# Side-chain edits in a minibinder against a HicA family toxin

Target, a HicA family addiction module toxin from the Terrabacteria group: MPRKYPPLTPDEVVRILRARGFDYDHSRGSHEYYKGTIKGIPRTVTVDVHYGEFDAKMIRFLLDQSGLTREEFYGSTKRTAKKINLRAERYPIPLDEKQG

Starting minibinder, 81 residues: MTRREKVKMYYREYYDYLDRLLSNKELSFDEIYYKIVKHVKANGKSQEDANIAYEAFKKFAYGVFYSENYGTYGPKDYLNL

Co-folded model of the target and the binder:
């Protein structure tokens, strides 16, 4: 059965980012900017908290910004991993750091 | 020059370059990062300048995404930062 990746709320995305070591940097309007380092690259992720949910297009862009794969992104918290039927002993799940 | 001013400078000066990088569907953001680092360092600039230029790329990419999906503004609106 193919894995489905349902929409996420801004709160769920922020929890993912915090679990991955991102910190809130600043806001401009409804846009919150989070900074961190993933796979050796400095990342800036923009979370527009005006939206109630992020659809597949917005999630894909968040993956690009964060440097996380879709599985790594959802697998960052137990709550969001559960949404994709991913079970692990610990969260966040390990990163694939082949490029490092 | 402040970090913020350098981000604006790289955004303006690299605009066509950033557009070419983003338009190439074969490149991941990670690959784009390393291309920008190589380019900036080949011009005699530091790793810090490379990270600043990459910040300009991230701003460009956000503007393109927002313009294509929500239509409110785009990467050209950021030229007058």
């Amino acid at each position: 059965m193919p894995r489905k990746y349902p929409p996420l709320t801004p709160d769920e995305v922020v929890r993912i980012l915090r679990a991955r070591g991102f910190d809130y940097d600043h806001s401009r309007g409804s846009h919150e900017y989070y900074k961190g380092t993933i796979k050796g690259i400095p990342r800036t992720v923009t979370v527009d908290v005006h939206y109630g949910e992020f659809d597949a297009k917005m999630i894909r862009f968040l993956l690009d910004q964060s440097g996380l794969t879709r599985e790594e992104f959802y697998g960052s918290t137990k709550r969001t991993a559960k949404k994709i039927n991913l079970r692990a002993e610990r969260y966040p799940i390990p990163l694939d750091e082949k490029q490092g | 020059m402040t970090r913020r001013e350098k981000v604006k400078m790289y955004y303006r000066e690299y605009y066509d370059y950033l557009d070419r990088l983003l338009s190439n569907k074969e490149l991941s953001f990670d690959e784009i990062y390393y291309k920008i680092v190589k380019h900036v360092k080949a011009n005699g600039k530091s790793q810090e300048d490379a990270n600043i230029a990459y910040e300009a790329f991230k701003k460009f990419a956000y503007g393109v995404f927002y313009s294509e999906n929500y239509g409110t503004y785009g990467p050209k609106d950021y030229l007058n930062l």

The site spanned a strand surface of the target, including H31, I41, P42, R43, T44 and D48, and a helical patch around K57, M58 and F61. The binder's second helix lay against target I41, P42, R43 and D64, while its third reached across both surfaces. All structures and binding outcomes here were predicted computationally, and none was measured in an experiment.

Each step was compared with the baseline, the best design up to that point. Edited positions belong to the binder, and target residues are marked as such.

## 1. Y to F at positions 34 and 70

This pair of edits ranked worse than the starting design. Y34, on the second helix, had rested against target I41, and Y70, on the third, against target Y51 and M58. Both rings lost only a hydroxyl, yet the variant could not be placed reliably on the target, and neither edit could be singled out.

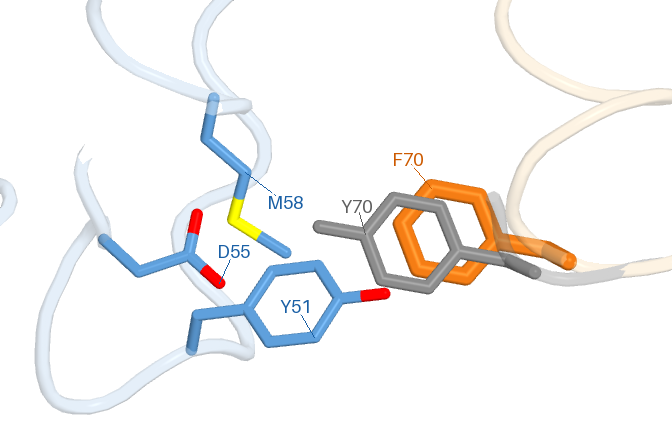
Y to F at position 70, with the old side chain in gray, the new one in orange and target Y51, D55 and M58 in blue. These views use one predicted model apiece and draw its polar contacts as dashes; the text counts only contacts that most of the models share.

## 2. F to K at position 65

Lysine scored far below the baseline. F65, on the third helix, had nestled against target K57, M58 and F61, and the variant had no dependable binding pose. A positive charge probably suited neither the nonpolar surface nor the target's neighbouring lysine.

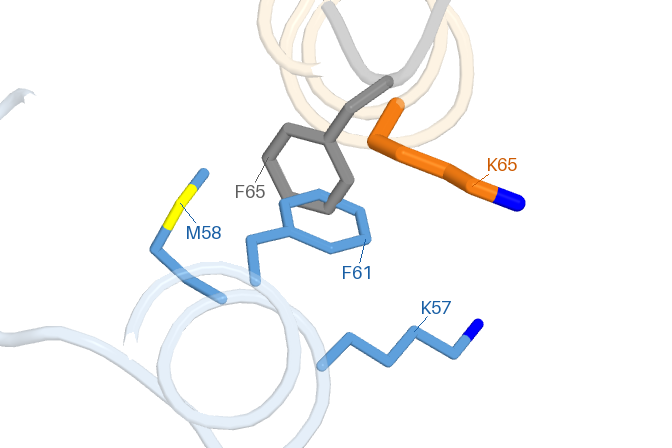
F to K at position 65, beside target K57, M58 and F61.

## 3. F to Y at position 65 and Y to Q at position 73

Together these edits underperformed heavily in silico, leaving the binder's placement uncertain. Y73, in a loop, had only grazed target H31, whereas F65 had covered the helical patch. Burying a hydroxyl there may have been costly, although the loop edit could also have contributed.

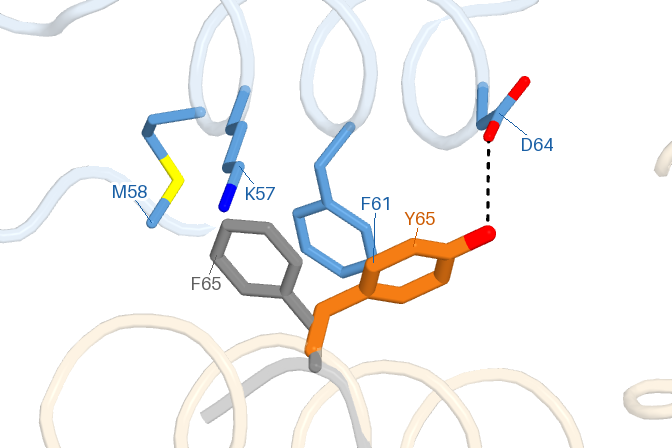
F to Y at position 65, with target K57, M58, F61 and D64.

## 4. E to I at position 55

The isoleucine variant ranked far worse. E55, on the third helix, had made only marginal contact with target K35, too little to explain why no reliable pose remained. Losing a negative charge near that lysine was one possible cause.

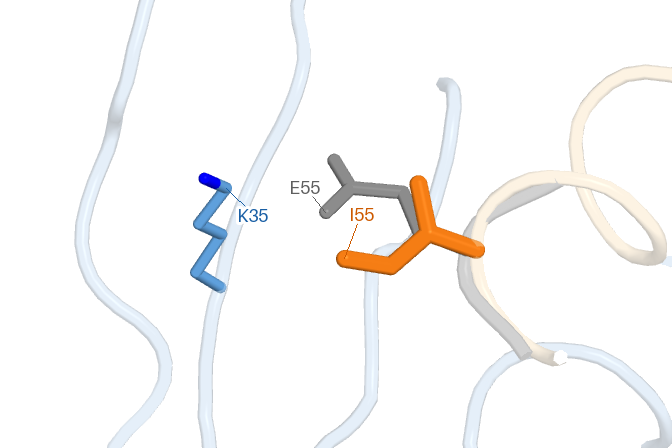
E to I at position 55, near target K35.

## 5. Y to M at position 66

Methionine outperformed the baseline in silico by a wide margin and was carried forward. Y66, on the third helix, had hydrogen-bonded to target D48, while M66 only brushed target D48 and Y51. Nearby, binder N69 and Y70 both gained packing against target K57. A slimmer, flexible side chain may have let this end of the helix settle more closely, outweighing the lost bond.

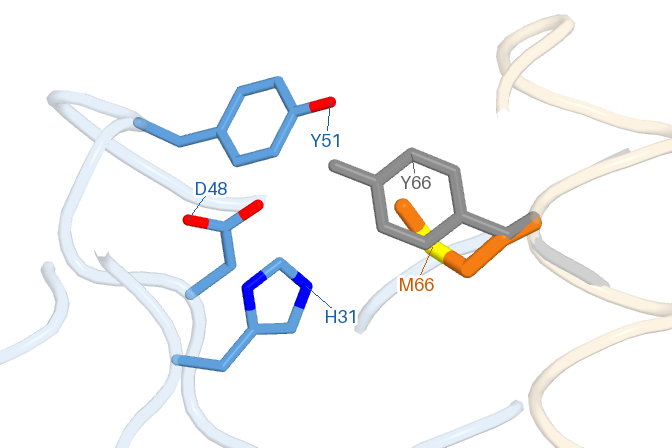
Y to M at position 66, with target H31, D48 and Y51.

## 6. E to Y at position 55

Tyrosine scored far below the new baseline, in which E55 hydrogen-bonded to target T44. The ring leaned on that threonine instead, and binder A61 gained contact with target F61. Since isoleucine had also fared badly, the position appeared to favor an acidic side chain over a bulky neutral one.

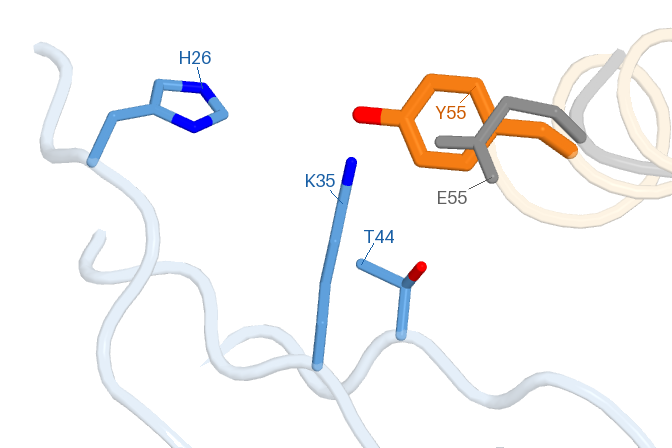
E to Y at position 55, among target H26, K35 and T44.

## 7. K to H at position 59

This edit ranked about level with the baseline and was not kept. K59, on the third helix, had no consistent partner on the target, and histidine scarcely reached target Y33. Little was therefore exchanged at the interface.

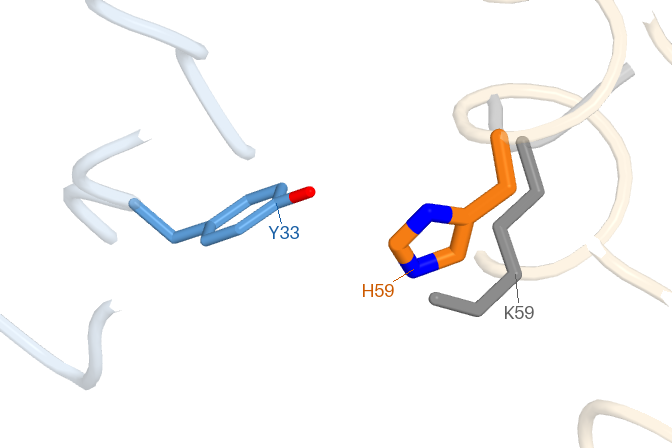
K to H at position 59, near target Y33.

## 8. Y to E at position 34

Glutamate underperformed severely in silico. Y34 had lain against target I41, whereas E34 held no lasting contact with the target. A short, charged side chain was probably a poor substitute for a ring covering an isoleucine.

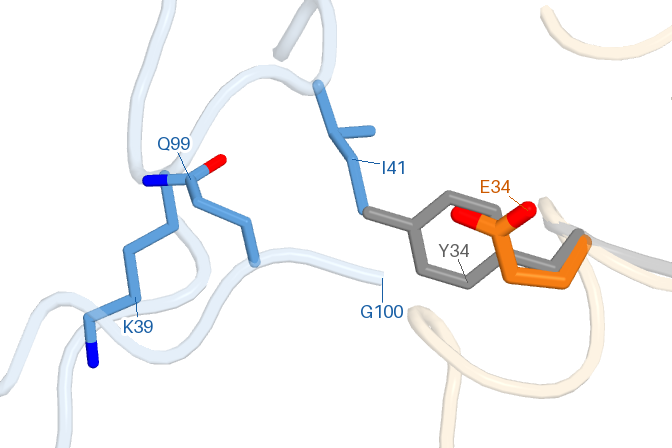
Y to E at position 34, with target K39, I41, Q99 and G100.

## 9. F to M at position 65 and N to H at position 69

The combination scored below the baseline. M65 retained the phenylalanine's partners, target K57, M58 and F61. H69, on the same helix, kept the asparagine's contact with target K57 and added packing and a hydrogen bond to target D55. Binder A61 gained contact with target F61, but binder Y70 came away from target K57 and M58. That loss may have mattered, as may the missing ring at position 65, but the edits were not tested separately.

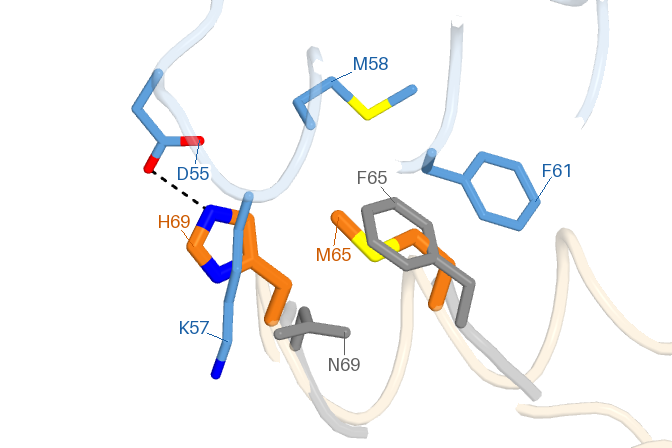
F to M at position 65 and N to H at position 69, with target D55, K57, M58 and F61.

## 10. N to D at position 51 and N to Y at position 69

These third-helix edits ranked worse than the baseline. Position 51 skimmed target P42 both before and after. Y69 hydrogen-bonded to target D55 and spread over target D55, K57 and M58, while binder Y70 lost its contact with target K57. As in step 9, a ring at position 69 may have crowded its neighbour, though the new charge at position 51 could also have been responsible.

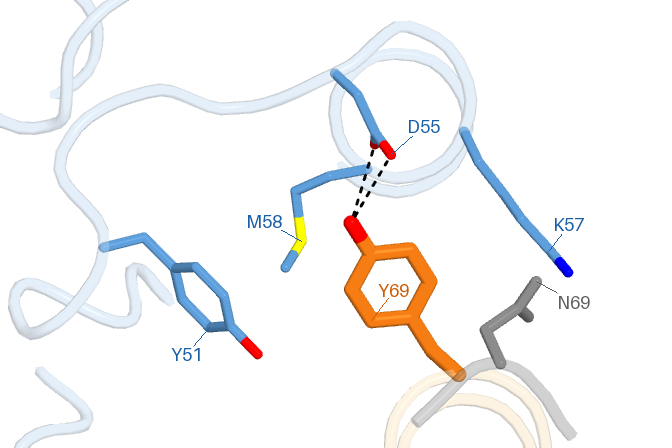
N to Y at position 69, with target Y51, D55, K57 and M58.

## 11. F to R at position 29 and Y to V at position 33

The variant scored far below the baseline and gave no trustworthy pose. On the second helix, F29 had rested on target D64, and Y33 on target I41 and P42. Arginine could in principle pair with the aspartate, but removing both rings probably cost too much packing. Each edit's share was unresolved.

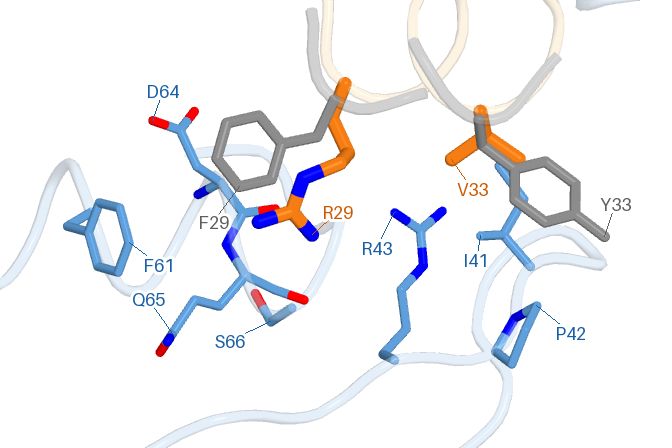
F to R at position 29 and Y to V at position 33, overlaid on the earlier design's pose, with target I41, P42, R43, F61, D64, Q65 and S66.

## 12. Y to H at position 70

Histidine left the ranking essentially unchanged, and tyrosine stayed. Y70 had contacted target Y51, K57 and M58, while H70 kept only target Y51, adding a hydrogen bond to it. Binder E55 traded its bond to target T44 for a salt bridge with target K35, binder M66 met target H31, and binder F65 lost target K57. These shifts seemed to cancel out.

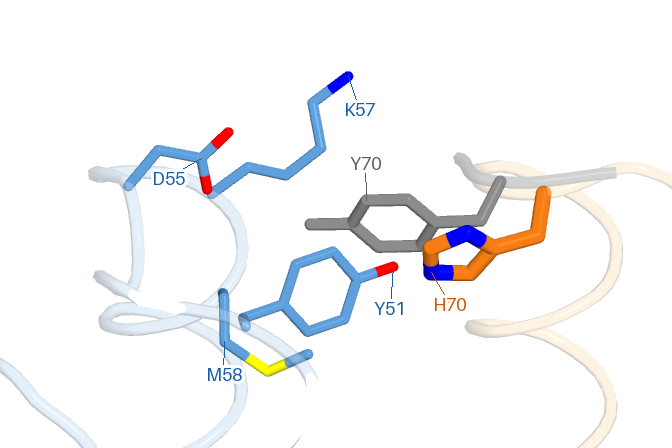
Y to H at position 70, with target Y51, D55, K57 and M58.

## 13. M to K at position 66

Lysine ranked far worse than methionine. It replaced light contacts with a salt bridge to target D48 and a hydrogen bond to target Y51, so the contacts alone did not explain the drop. Stripping water from the charge may have cost more than those bonds returned. Both tyrosine and lysine bonded to target D48, yet nonpolar methionine ranked above each.

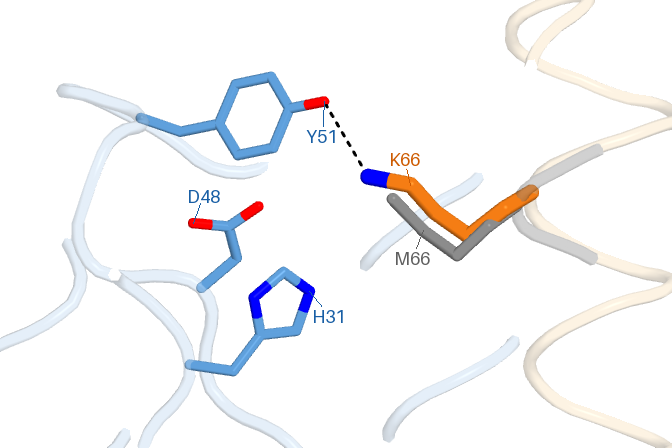
M to K at position 66, beside target H31, D48 and Y51.

## 14. A to M at position 61 and F to S at position 65

This pair underperformed greatly in silico, with no credible bound arrangement. A61, a helical turn from F65, had been at the fringe of target F61. Serine probably left the target's helical patch uncovered, and methionine may have crowded it, but the two effects could not be separated.

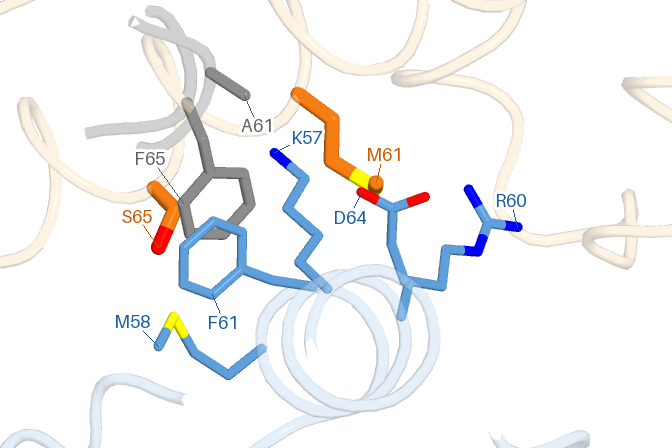
A to M at position 61 and F to S at position 65, with target K57, M58, R60, F61 and D64.

## 15. Y to I at position 33

With isoleucine, the design scored far below the baseline. Y33 had covered target I41 and P42, whereas I33 hardly reached the former. Binder Y34 also lost target I41, and binder K58 lost its hydrogen bond to the backbone of target P42. Hydrophobicity alone seemed insufficient here, and the ring's reach may have helped seat the surrounding residues.

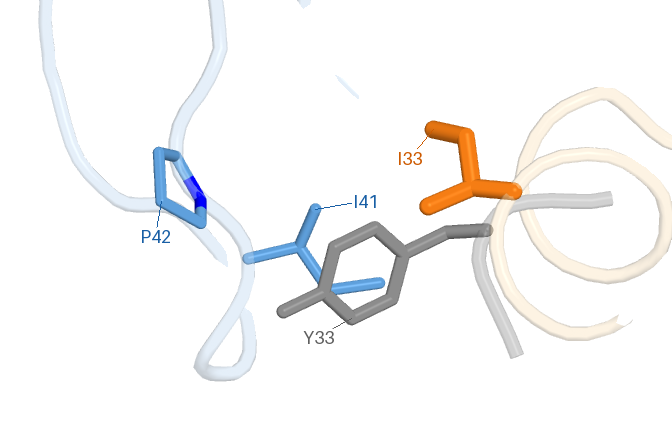
Y to I at position 33, beside target I41 and P42.

## 16. Y to L at position 14 and K to Q at position 58

The double edit ranked far better and became the baseline. Position 14, on the first helix, had no stable target contact in either form. On the third helix, K58 had hydrogen-bonded to target T44 and the backbone of target P42. Q58 lay along target R43 and T44, bonded to the backbones of target T44 and Q65, and also bonded to target Q65 through its own backbone.

Binder R4, F29 and N51 gained packing against target H26, Q65 and P42, respectively, while binder E55 lost its bond to target T44. Removing a positive charge near target R43 may have helped, but leucine could have acted through the binder's fold, so the credit belonged to the pair.

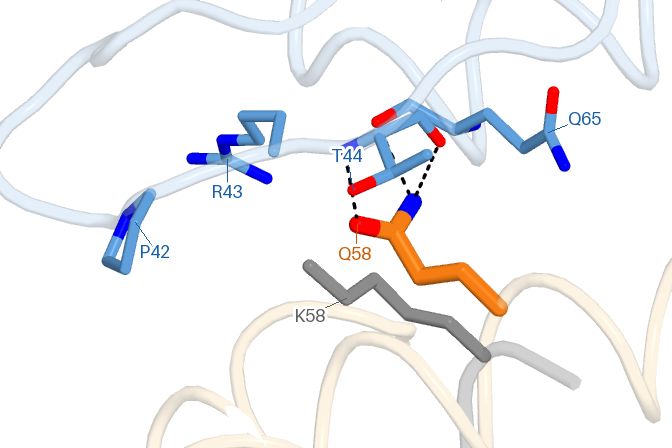
K to Q at position 58, with target P42, R43, T44 and Q65.

## 17. Y to H at position 70

On the new baseline, histidine again scored about the same and was not adopted. Y70 had hydrogen-bonded to target D55 and rested on target K57 and M58, whereas H70 turned to target Y51 for both packing and a hydrogen bond. Binder Y62 lost its bond to target H31, and binder M66 its contact with target M58. The position appeared to accept either polar ring.

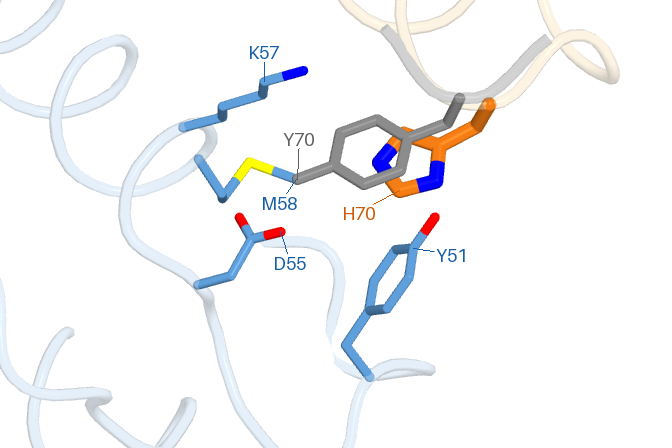
Y to H at position 70, among target Y51, D55, K57 and M58.

## 18. Q to S at position 58

Serine ranked on a par with glutamine, which remained in place. Of the glutamine's contacts, only the hydrogen bond from the binder's backbone to target Q65 survived. Its side-chain contacts thus seemed dispensable, suggesting that step 16 owed more to the removal of lysine, the edit at position 14, or both.

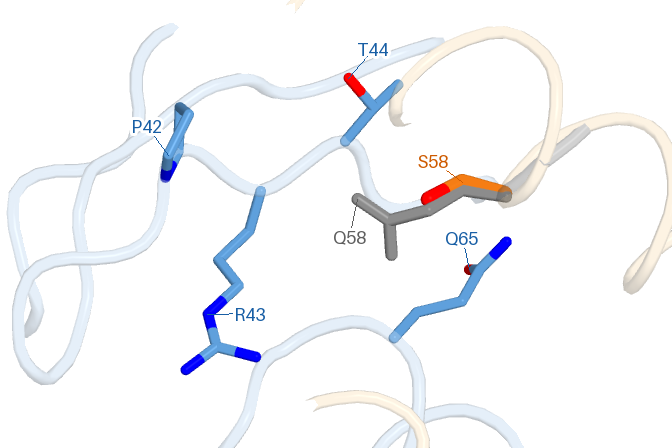
Q to S at position 58, with target P42, R43, T44 and Q65.

## What the predictions favor

The best design overall came from step 16 and ranked far better than the start, with a confidently predicted interface. It carried Y to L at position 14, K to Q at position 58 and Y to M at position 66.

Final sequence: MTRREKVKMYYRELYDYLDRLLSNKELSFDEIYYKIVKHVKANGKSQEDANIAYEAFQKFAYGVFMSENYGTYGPKDYLNL

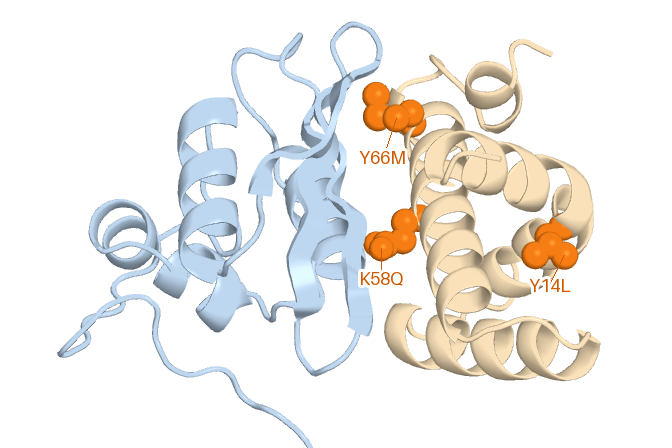
The whole final complex, with the target in pale blue, the binder in pale orange and side chains that differ from the start as orange spheres.

The predictions favor aromatic cover on two nonpolar patches: binder Y33 and Y34 over the surface around target I41, and binder F65 over target K57, M58 and F61. Every variant that altered one of these rings ranked worse, though several carried a second edit. Binder F29 added packing on the target's helical surface. Binder D30 formed a salt bridge with target R43, and binder Y62 lay against target H31, T46 and F61, but neither was edited, so their importance is inferred from contacts alone.

Around this core, the predictions favor glutamate at position 55, which paired with target K35 in the final design, and flexible, nonpolar methionine at position 66. Neutral glutamine or serine suits position 58 alongside binder L14. Position 70 accepts tyrosine or histidine, and position 59 lysine or histidine.

They disfavor lysine at positions 65 and 66, glutamate at 34, short branched residues at 33, bulky neutral ones at 55 and possibly rings at 69. An added hydrogen bond or salt bridge is not enough by itself to improve predicted binding to this target.